# A nanobody against a Bacillaceae response regulator

The target is a two-component system response regulator from Bacillaceae, possibly a single domain of it: MYTVVLVDDSWFIRQWLKQILEQTDRYQVIAESSNGREALPIYKKHHPDIVIMDLIMDDLDGFQTLSLMKRLFPDAKVIMCSSLAQPHIIQRCLDLGAKDFIEKPYFEDLTRKLDKVLID

The starting binder is a 122-residue nanobody: QVQLQESGGGLVQPGGSLRLSCAASGFDPNVLLSSWVRQAPGEGREWVSRIFAIGDAKYYADSVKGRFTIARDNVKNTLYLLMDSLKSDDTAVYYCARVGLDNETGRFYMYWGQGTQVTVSS

Structure prediction before any mutation:
């Protein structure tokens, strides 16, 4: 059972992702953060196998949070999940250390992309 | 702006059926999906069903799959939840909700109804 932390300021998105992941019997959401600042201590406390992280958040956005998380926890595996899916945004996420990118609200490939990062 | 109002809740015996309705007023072209969310006393919200604004893709939570049916009438601007084979665990306030995406900010937002009570008692 792989452990997942969800970082997204939208309750609705967190519930949607959780429902998809927990139907697989392979992934368990062990913590959630509604903002980037809380994501860092939550990661430290839970040390999840993977983080699914929003780009658009108030205060500390997803680029900043990703950069800090990879700096503080170089082994952290992060998939970015955003409605902003222009190629240059995706490339910036990958350059900052994200393992992959998922465009909201198209979650058909969510499980496959997690498997690729964690199993492949 | 969109306003949502649920109706059709009530008291029903186990094994019974109900049809919930959600009448919408107003229009928002950025709405992506319509859904039903339920909340039992002292529990978190559960997203029981949703239907996309474009296409007929539908989702049901495992707890209701095969028993509940979501349907949309675009002429009446009304969303339905047909509930069959009701169980005591289905007792909750049921909310109609719509999800939109603000293309300028990239943020998702929700419209909520005020809820309708469904009580399944033996």

The site has a helical part, which presents target Trp11, Phe12, Ile13, Trp16 and Gln19, and a set of loops carrying target Asp9, Ile56, Asp58, Ser83, Lys104 and Pro105. The nanobody's framework and its binding loops CDR1 and CDR2 meet the helical part, while CDR3 reaches both. Residues are numbered sequentially along each chain, with no antibody scheme, and every mutation is in the binder. All structures and binding outcomes here are computed rather than measured.

## The aromatic patch and neighboring loops

Trial 1 puts phenylalanine in place of Leu33, arginine in place of Asn103 and aspartate in place of Met110. Leu33 lies against target Trp16, Met110 covers target Trp11 and Phe12, and Asn103 has no lasting partner. The modelled interaction gets much stronger, and this variant becomes the current lead. Phe33 spans target Phe12 and Trp16, Asp110 stays beside Phe12, and Arg103 grazes target Tyr106. The added ring plausibly suits its aromatic neighbors, but the trial cannot apportion credit among the mutations.

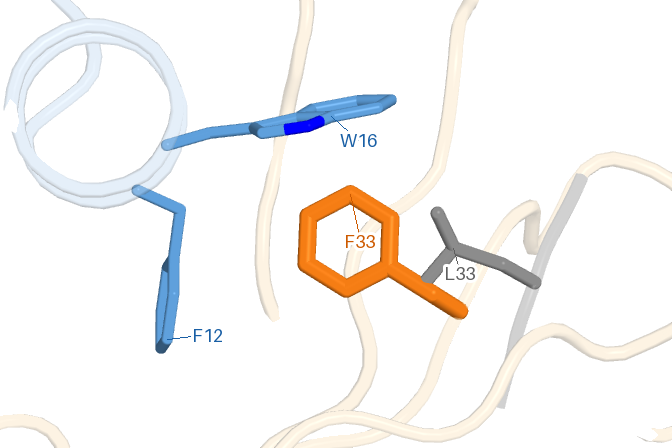
Phenylalanine in place of Leu33 beside target Phe12 and Trp16, with the old side chain gray, the new one orange and target residues blue. The close-ups each come from a single predicted structure, whose polar contacts are dashed; the description keeps to bonds found in a majority of the models.

Trial 2 introduces lysine in place of Arg50, leucine in place of Phe52 and histidine in place of Arg107. Arg50 and Phe52 touch target Trp16, and Arg50 hydrogen-bonds to target Gln19. Arg107 forms salt bridges with target Asp9 and Asp58 alongside Ile56. Predicted binding is greatly reduced, so the current lead stands. Lys50 and Leu52 disengage, while His107 keeps target Ile56 but offers Asp9 only a hydrogen bond. Histidine is shorter and usually neutral, so lost charge pairing may add to the cost of uncovering Trp16.

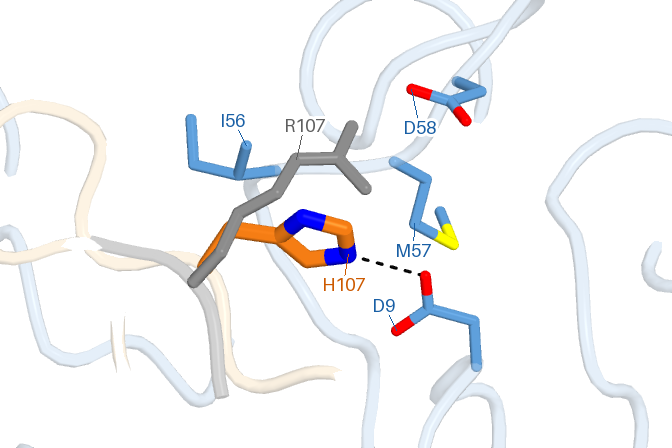
Histidine in place of Arg107, with target Asp9, Ile56 and Asp58.

Trial 3 tests isoleucine in place of Val31, leucine in place of Phe33 and arginine in place of Phe52. Val31 makes no regular contact; both phenylalanines meet target Trp16, and Phe33 also meets target Phe12. Predicted binding is essentially unchanged, and the mutations are not kept. Ile31 remains unengaged, Leu33 reaches only Trp16, and Arg52 just brushes it. Neither binder ring seems indispensable here, although the changes could offset one another.

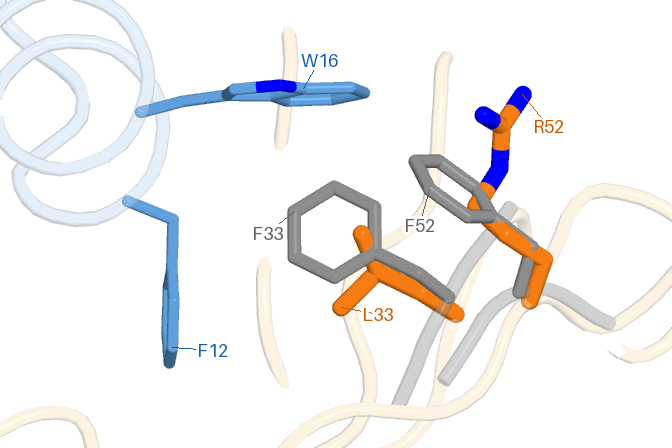
Leucine in place of Phe33 and arginine in place of Phe52, with target Phe12 and Trp16.

Trial 4 has leucine in place of Arg50, leucine in place of Thr105 and isoleucine in place of Gly106. Arg50 engages target Trp16 and Gln19, Thr105 skims target Ile56 and Leu84, and the Gly106 backbone hydrogen-bonds to target Ser83. The combination is predicted to weaken binding and is dropped. Leu50 retains Trp16, Leu105 skims Ile56, and Ile106 rests against Ile56, Ser83 and Leu84. The hydrogen bonds from binder positions 50 and 106 are gone, and nonpolar contact may be a poor exchange for them.

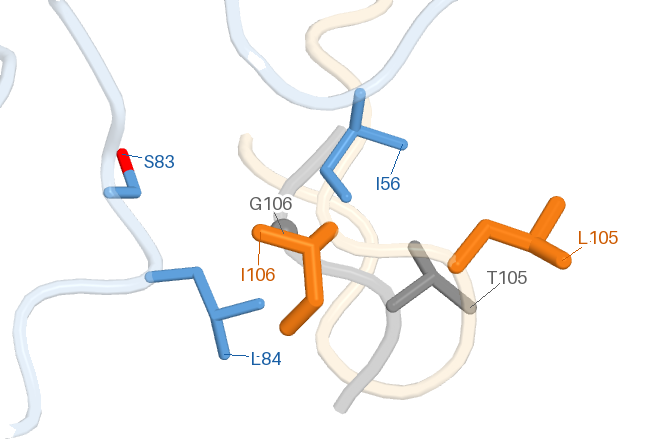
Isoleucine in place of Gly106 and leucine in place of Thr105, with target Ile56, Ser83 and Leu84.

Trial 5 combines proline in place of Phe52, tyrosine in place of Arg107 and tyrosine in place of Phe108. Phe52 touches target Trp16, Arg107 pairs with target Asp9 and Asp58, and Phe108 sits against target Ile13 and Lys104. Predicted binding is far weaker, and the current lead stays. The variant cannot be placed reliably on the target, so its contacts are unknown. A distorted CDR2, a missing charge or a buried hydroxyl could each contribute.

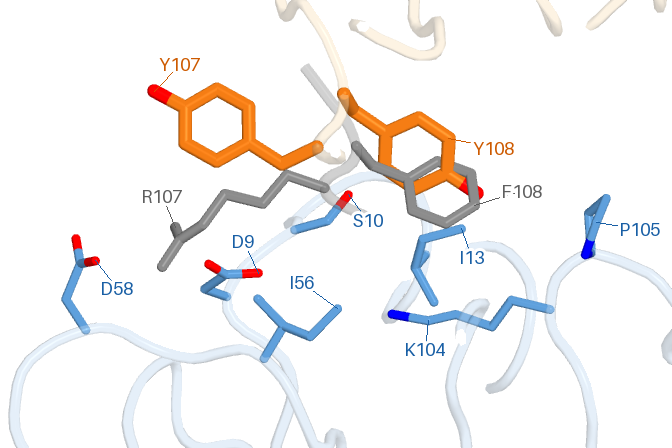
Tyrosines in place of Arg107 and Phe108, overlaid on the current lead's pose near target Asp9, Ile13, Asp58 and Lys104.

## Around target Phe12 and the interface rim

Trial 6 makes one mutation, leucine in place of Val99, a CDR3 residue touching target Phe12. Predicted binding is improved, and Leu99 enters the current lead. It reaches target Ile13 as well as Phe12, suggesting that the longer side chain fills this hydrophobic space better. Elsewhere, binder Arg50 and Asp110 gain hydrogen bonds to target Gln15 and Ser10, respectively, while binder Leu101 eases away from target Ser83.

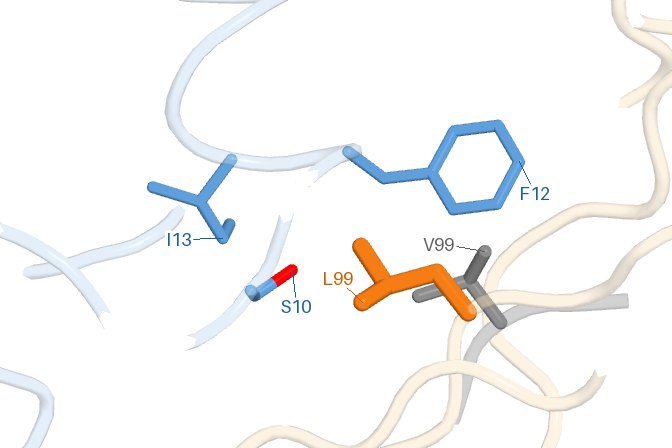
Leucine in place of Val99, with target Ser10, Phe12 and Ile13.

Trial 7 puts arginine in place of Ser35, threonine in place of Phe52 and valine in place of Leu99. Ser35 adjoins target Phe12, Phe52 meets target Trp16, and Leu99 covers target Phe12 and Ile13. The modelled interaction gets much weaker, and the variant is discarded. No dependable bound arrangement emerges. Valine reverses the previous gain, and a long, charged arginine may also fit badly beside Phe12.

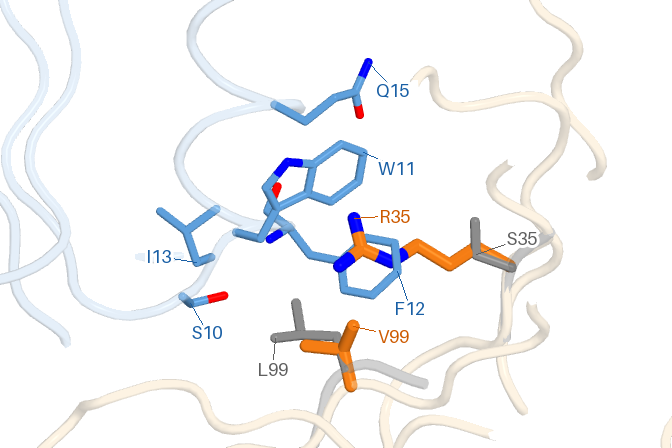
Valine in place of Leu99 and arginine in place of Ser35, overlaid on the current lead's pose near target Trp11, Phe12 and Ile13.

Trial 8 tries glutamate in place of Ser34, which has no consistent target contact. Predicted binding stays about level, so serine is retained. Glu34 also finds no partner. Binder Trp47 gains contact with target Phe12 and Trp16, and binder Tyr59 hydrogen-bonds to target Gln19 as Arg50 releases Gln15, apparently with little net effect.

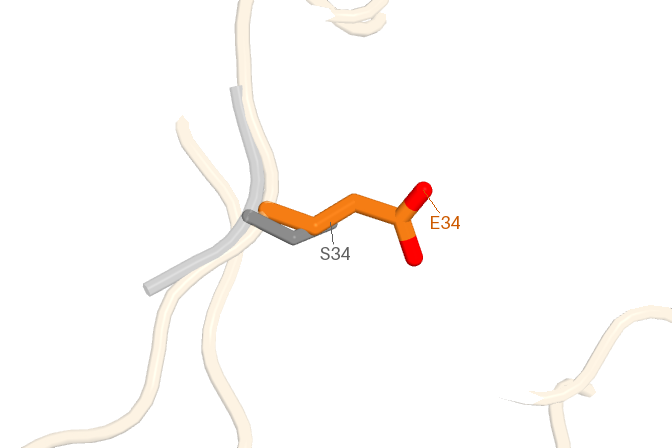
Glutamate in place of Ser34, with no target residue close enough to draw.

Trial 9 places serine in place of Asp56, a CDR2 residue that does not engage the target. There is no appreciable change in predicted binding, and the current lead keeps aspartate. Ser56 is equally unengaged, so this charge probably matters little to the interface.

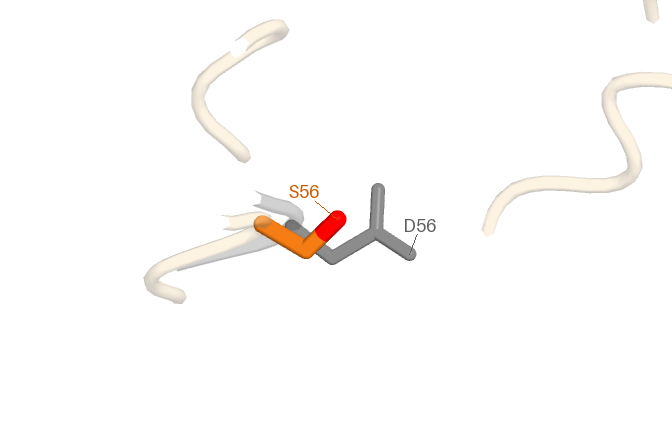
Serine in place of Asp56, with no target residue within drawing range.

Trial 10 brings valine in place of Ser35, tyrosine in place of Arg50 and leucine in place of Phe108. Ser35 borders target Phe12, Arg50 hydrogen-bonds to target Gln15 and Gln19, and Phe108 contacts target Ile13, Lys104 and Pro105. Together these are predicted to weaken binding greatly, and none is kept. The variant's position on the target is too uncertain to read contacts from. Crowding near Phe12, lost hydrogen bonds and a missing ring are all possible causes.

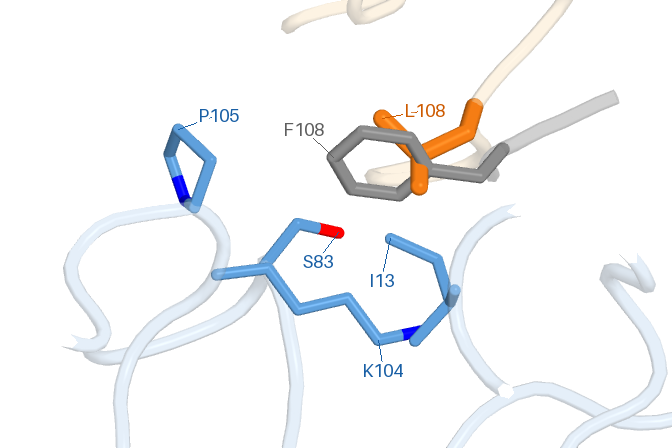
Leucine in place of Phe108, with target Ile13, Ser83, Lys104 and Pro105.

Trial 11 tests asparagine in place of Gly100, a CDR3 residue without a lasting target contact. Predicted binding is stronger, and Asn100 joins the current lead. It has no target partner either, but binder Phe108 now reaches target Ser83 and binder Asp110 settles against target Trp11. The benefit is probably indirect: replacing a flexible glycine may favor a loop shape that presents these residues better.

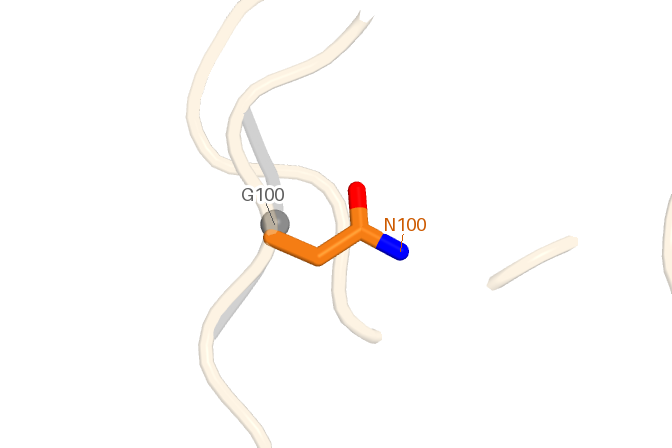
Asparagine in place of Gly100, with no target residue near enough to show.

Trial 12 introduces methionine in place of Ala97, which touches target Phe12. Predicted binding is sharply reduced, so alanine remains. Met97 still meets Phe12, but binder Val37 loses that ring, binder Asp110 draws back from target Trp11, and binder Leu32 leaves target Pro105. The space seems to suit a methyl group, with a longer chain displacing its neighbors.

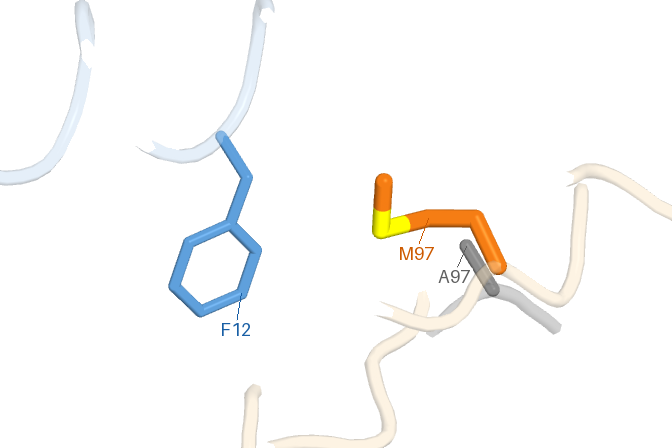
Methionine in place of Ala97, beside target Phe12.

Trial 13 has threonine in place of Asp28, glutamate in place of Asn30 and threonine in place of Lys58. None of these binder residues regularly touches the target. The modelled interaction gets weaker, and the current lead is kept. The replacements also lack partners, yet the packing of binder Phe108 against target Ser83 and of binder Asp110 against target Trp11 disappears. Direct contacts do not explain this result.

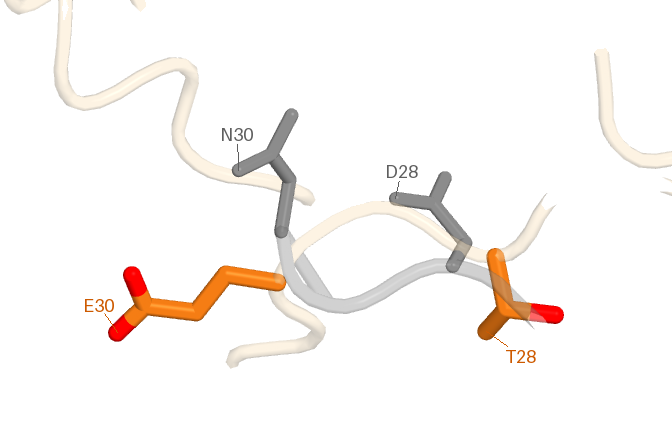
Threonine in place of Asp28 and glutamate in place of Asn30, with no target residue close enough to draw.

## The CDR3 and CDR1 contact surfaces

Trial 14 puts lysine in place of Arg107, which bridges to target Asp9 and Asp58 and leans on target Ile56. Predicted binding is about the same, and arginine stays. Lys107 preserves the Asp9 salt bridge and the Ile56 contact. A positive charge on a long side chain appears sufficient, even without the bridge to Asp58.

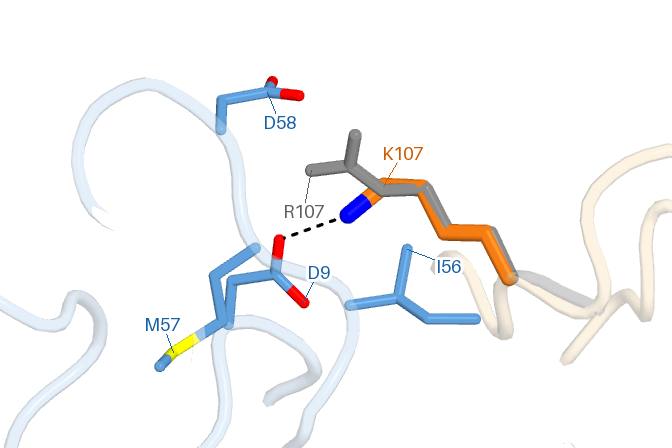
Lysine in place of Arg107, with target Asp9, Ile56 and Asp58.

Trial 15 combines isoleucine in place of Leu32, tyrosine in place of Phe33 and aspartate in place of Ile54. Leu32 touches target Pro105, Phe33 spans target Phe12 and Trp16, and Ile54 has no regular partner. The set is predicted to weaken binding and is not carried forward. Ile32 loses Pro105 and merely grazes Trp16, while binder Asp54 stays unengaged. Tyr33 keeps both rings and adds a hydrogen bond to the Phe12 backbone. The lost proline contact, or the cost of stripping water from the hydroxyl, may outweigh that bond.

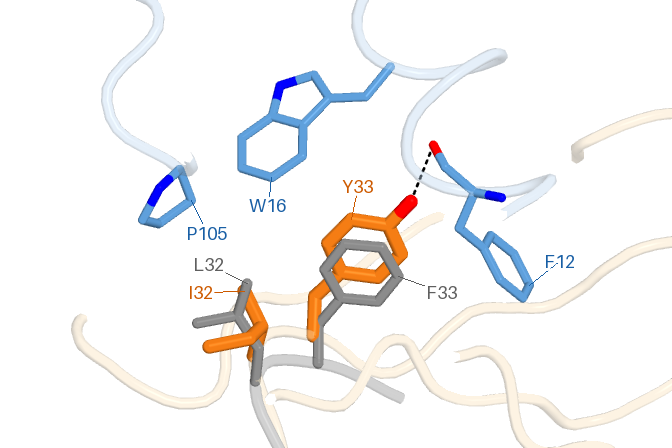
Tyrosine in place of Phe33 and isoleucine in place of Leu32, with target Phe12, Trp16 and Pro105.

Trial 16 tries tyrosine in place of Ser35, next to target Phe12. Predicted binding is much weaker, leaving the current lead as it is. Tyr35 touches both target Trp11 and Phe12, but binder Leu32, Val37 and Trp47 lose target Pro105, Phe12 and Trp11, respectively. As at position 97, a bulky residue probably makes its own contacts at the expense of the surrounding fit.

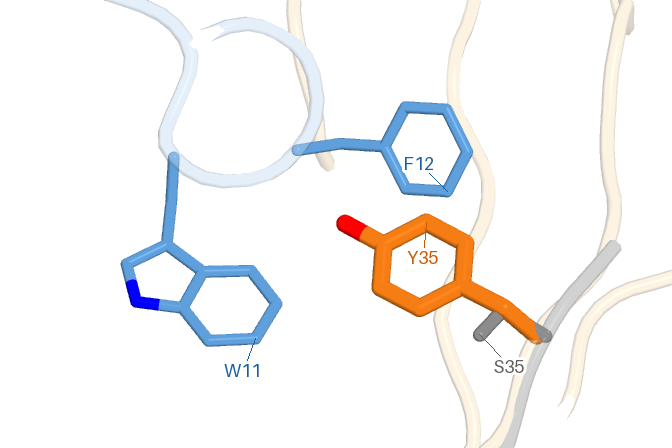
Tyrosine in place of Ser35, with target Trp11 and Phe12.

Trial 17 introduces phenylalanine in place of Arg98, histidine in place of Leu101 and glutamine in place of Phe108. Arg98 brushes target Phe12 and Leu101 brushes target Ser83, whereas Phe108 nestles among target Ile13, Ser83, Lys104 and Pro105. Predicted binding is greatly reduced, and the mutations are dropped. Phe98 has no stable contact, His101 only marginal ones, and Gln108 meets target Ser10 and Ile13 while hydrogen-bonding to Lys104. The nanobody shifts, breaking the bonds from its Gly106 to Ser83 and its Arg107 to target Asp9. The Phe108 ring may help seat CDR3, although its effect is not isolated.

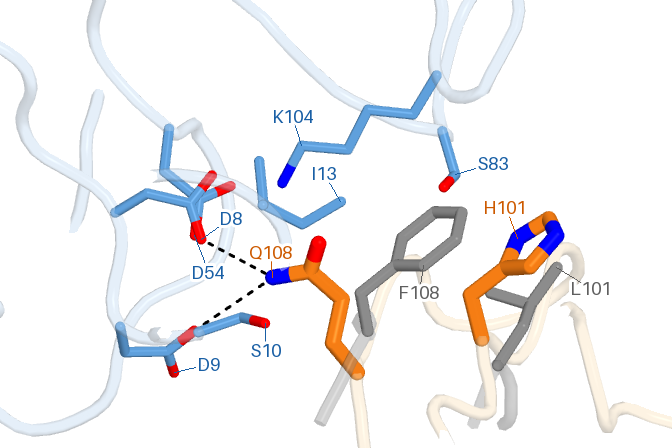
Glutamine in place of Phe108 and histidine in place of Leu101, with target Ser10, Ile13, Ser83 and Lys104.

Trial 18 tests methionine in place of Asp110, restoring the starting residue. Asp110 lies against target Ser10, Trp11 and Phe12, hydrogen-bonding to Ser10 and the Trp11 backbone. The modelled interaction gets far weaker, so aspartate is retained. Met110 touches only Phe12, and binder Phe108 loses target Pro105. Backbone NH groups at the start of a helix often lack partners, and a carboxylate probably satisfies this one as methionine cannot.

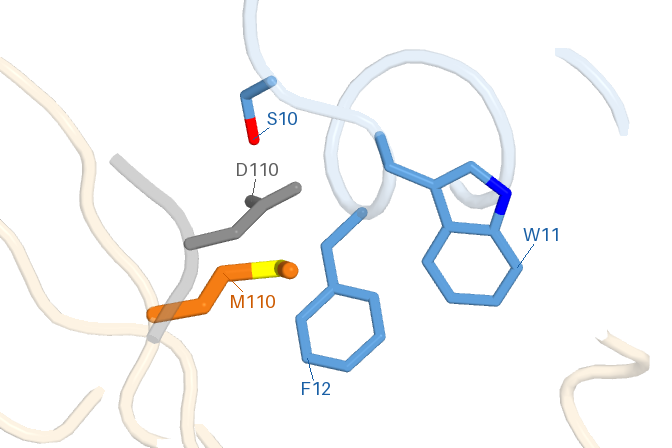
Methionine in place of Asp110, with target Ser10, Trp11 and Phe12.

## The whole interface

The best design overall is the one from trial 11: QVQLQESGGGLVQPGGSLRLSCAASGFDPNVLFSSWVRQAPGEGREWVSRIFAIGDAKYYADSVKGRFTIARDNVKNTLYLLMDSLKSDDTAVYYCARLNLDRETGRFYDYWGQGTQVTVSS

It differs from the start by Phe33, Leu99, Asn100, Arg103 and Asp110. Its predicted binding is much stronger, and its interface is modelled with confidence.

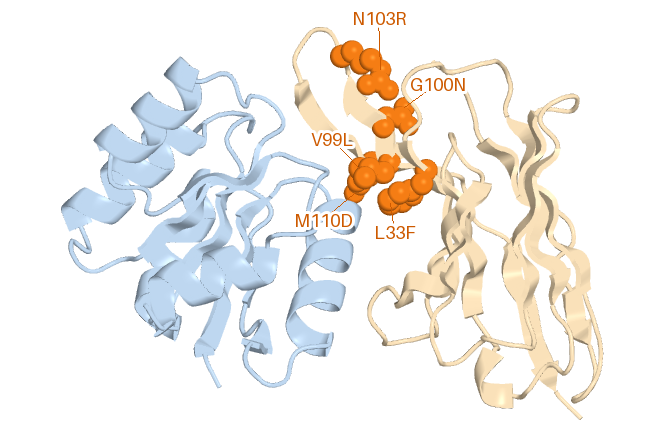
The final complex, with the target pale blue, the binder pale orange and side chains that differ from the start as orange spheres.

The predictions favor a close, largely hydrophobic fit around target Trp11, Phe12, Ile13 and Trp16, supplied by binder Phe33, Val37, Trp47, Phe52, Leu99 and Trp112. Leucine does better than valine at position 99, while the rings at 33 and 52 appear more replaceable. Beside target Phe12, the small Ser35 and Ala97 are preferred.

In CDR3, the predictions favor aspartate at 110 for target Ser10 and the Trp11 backbone, arginine or lysine at 107 for target Asp9, and asparagine over glycine at 100. They also support keeping binder Leu32 and Phe108 for packing and Arg50 and Gly106 for hydrogen bonds, though only through combined mutations. Above all, they argue against bulk at positions 35 and 97, and against trading established polar contacts for more nonpolar surface.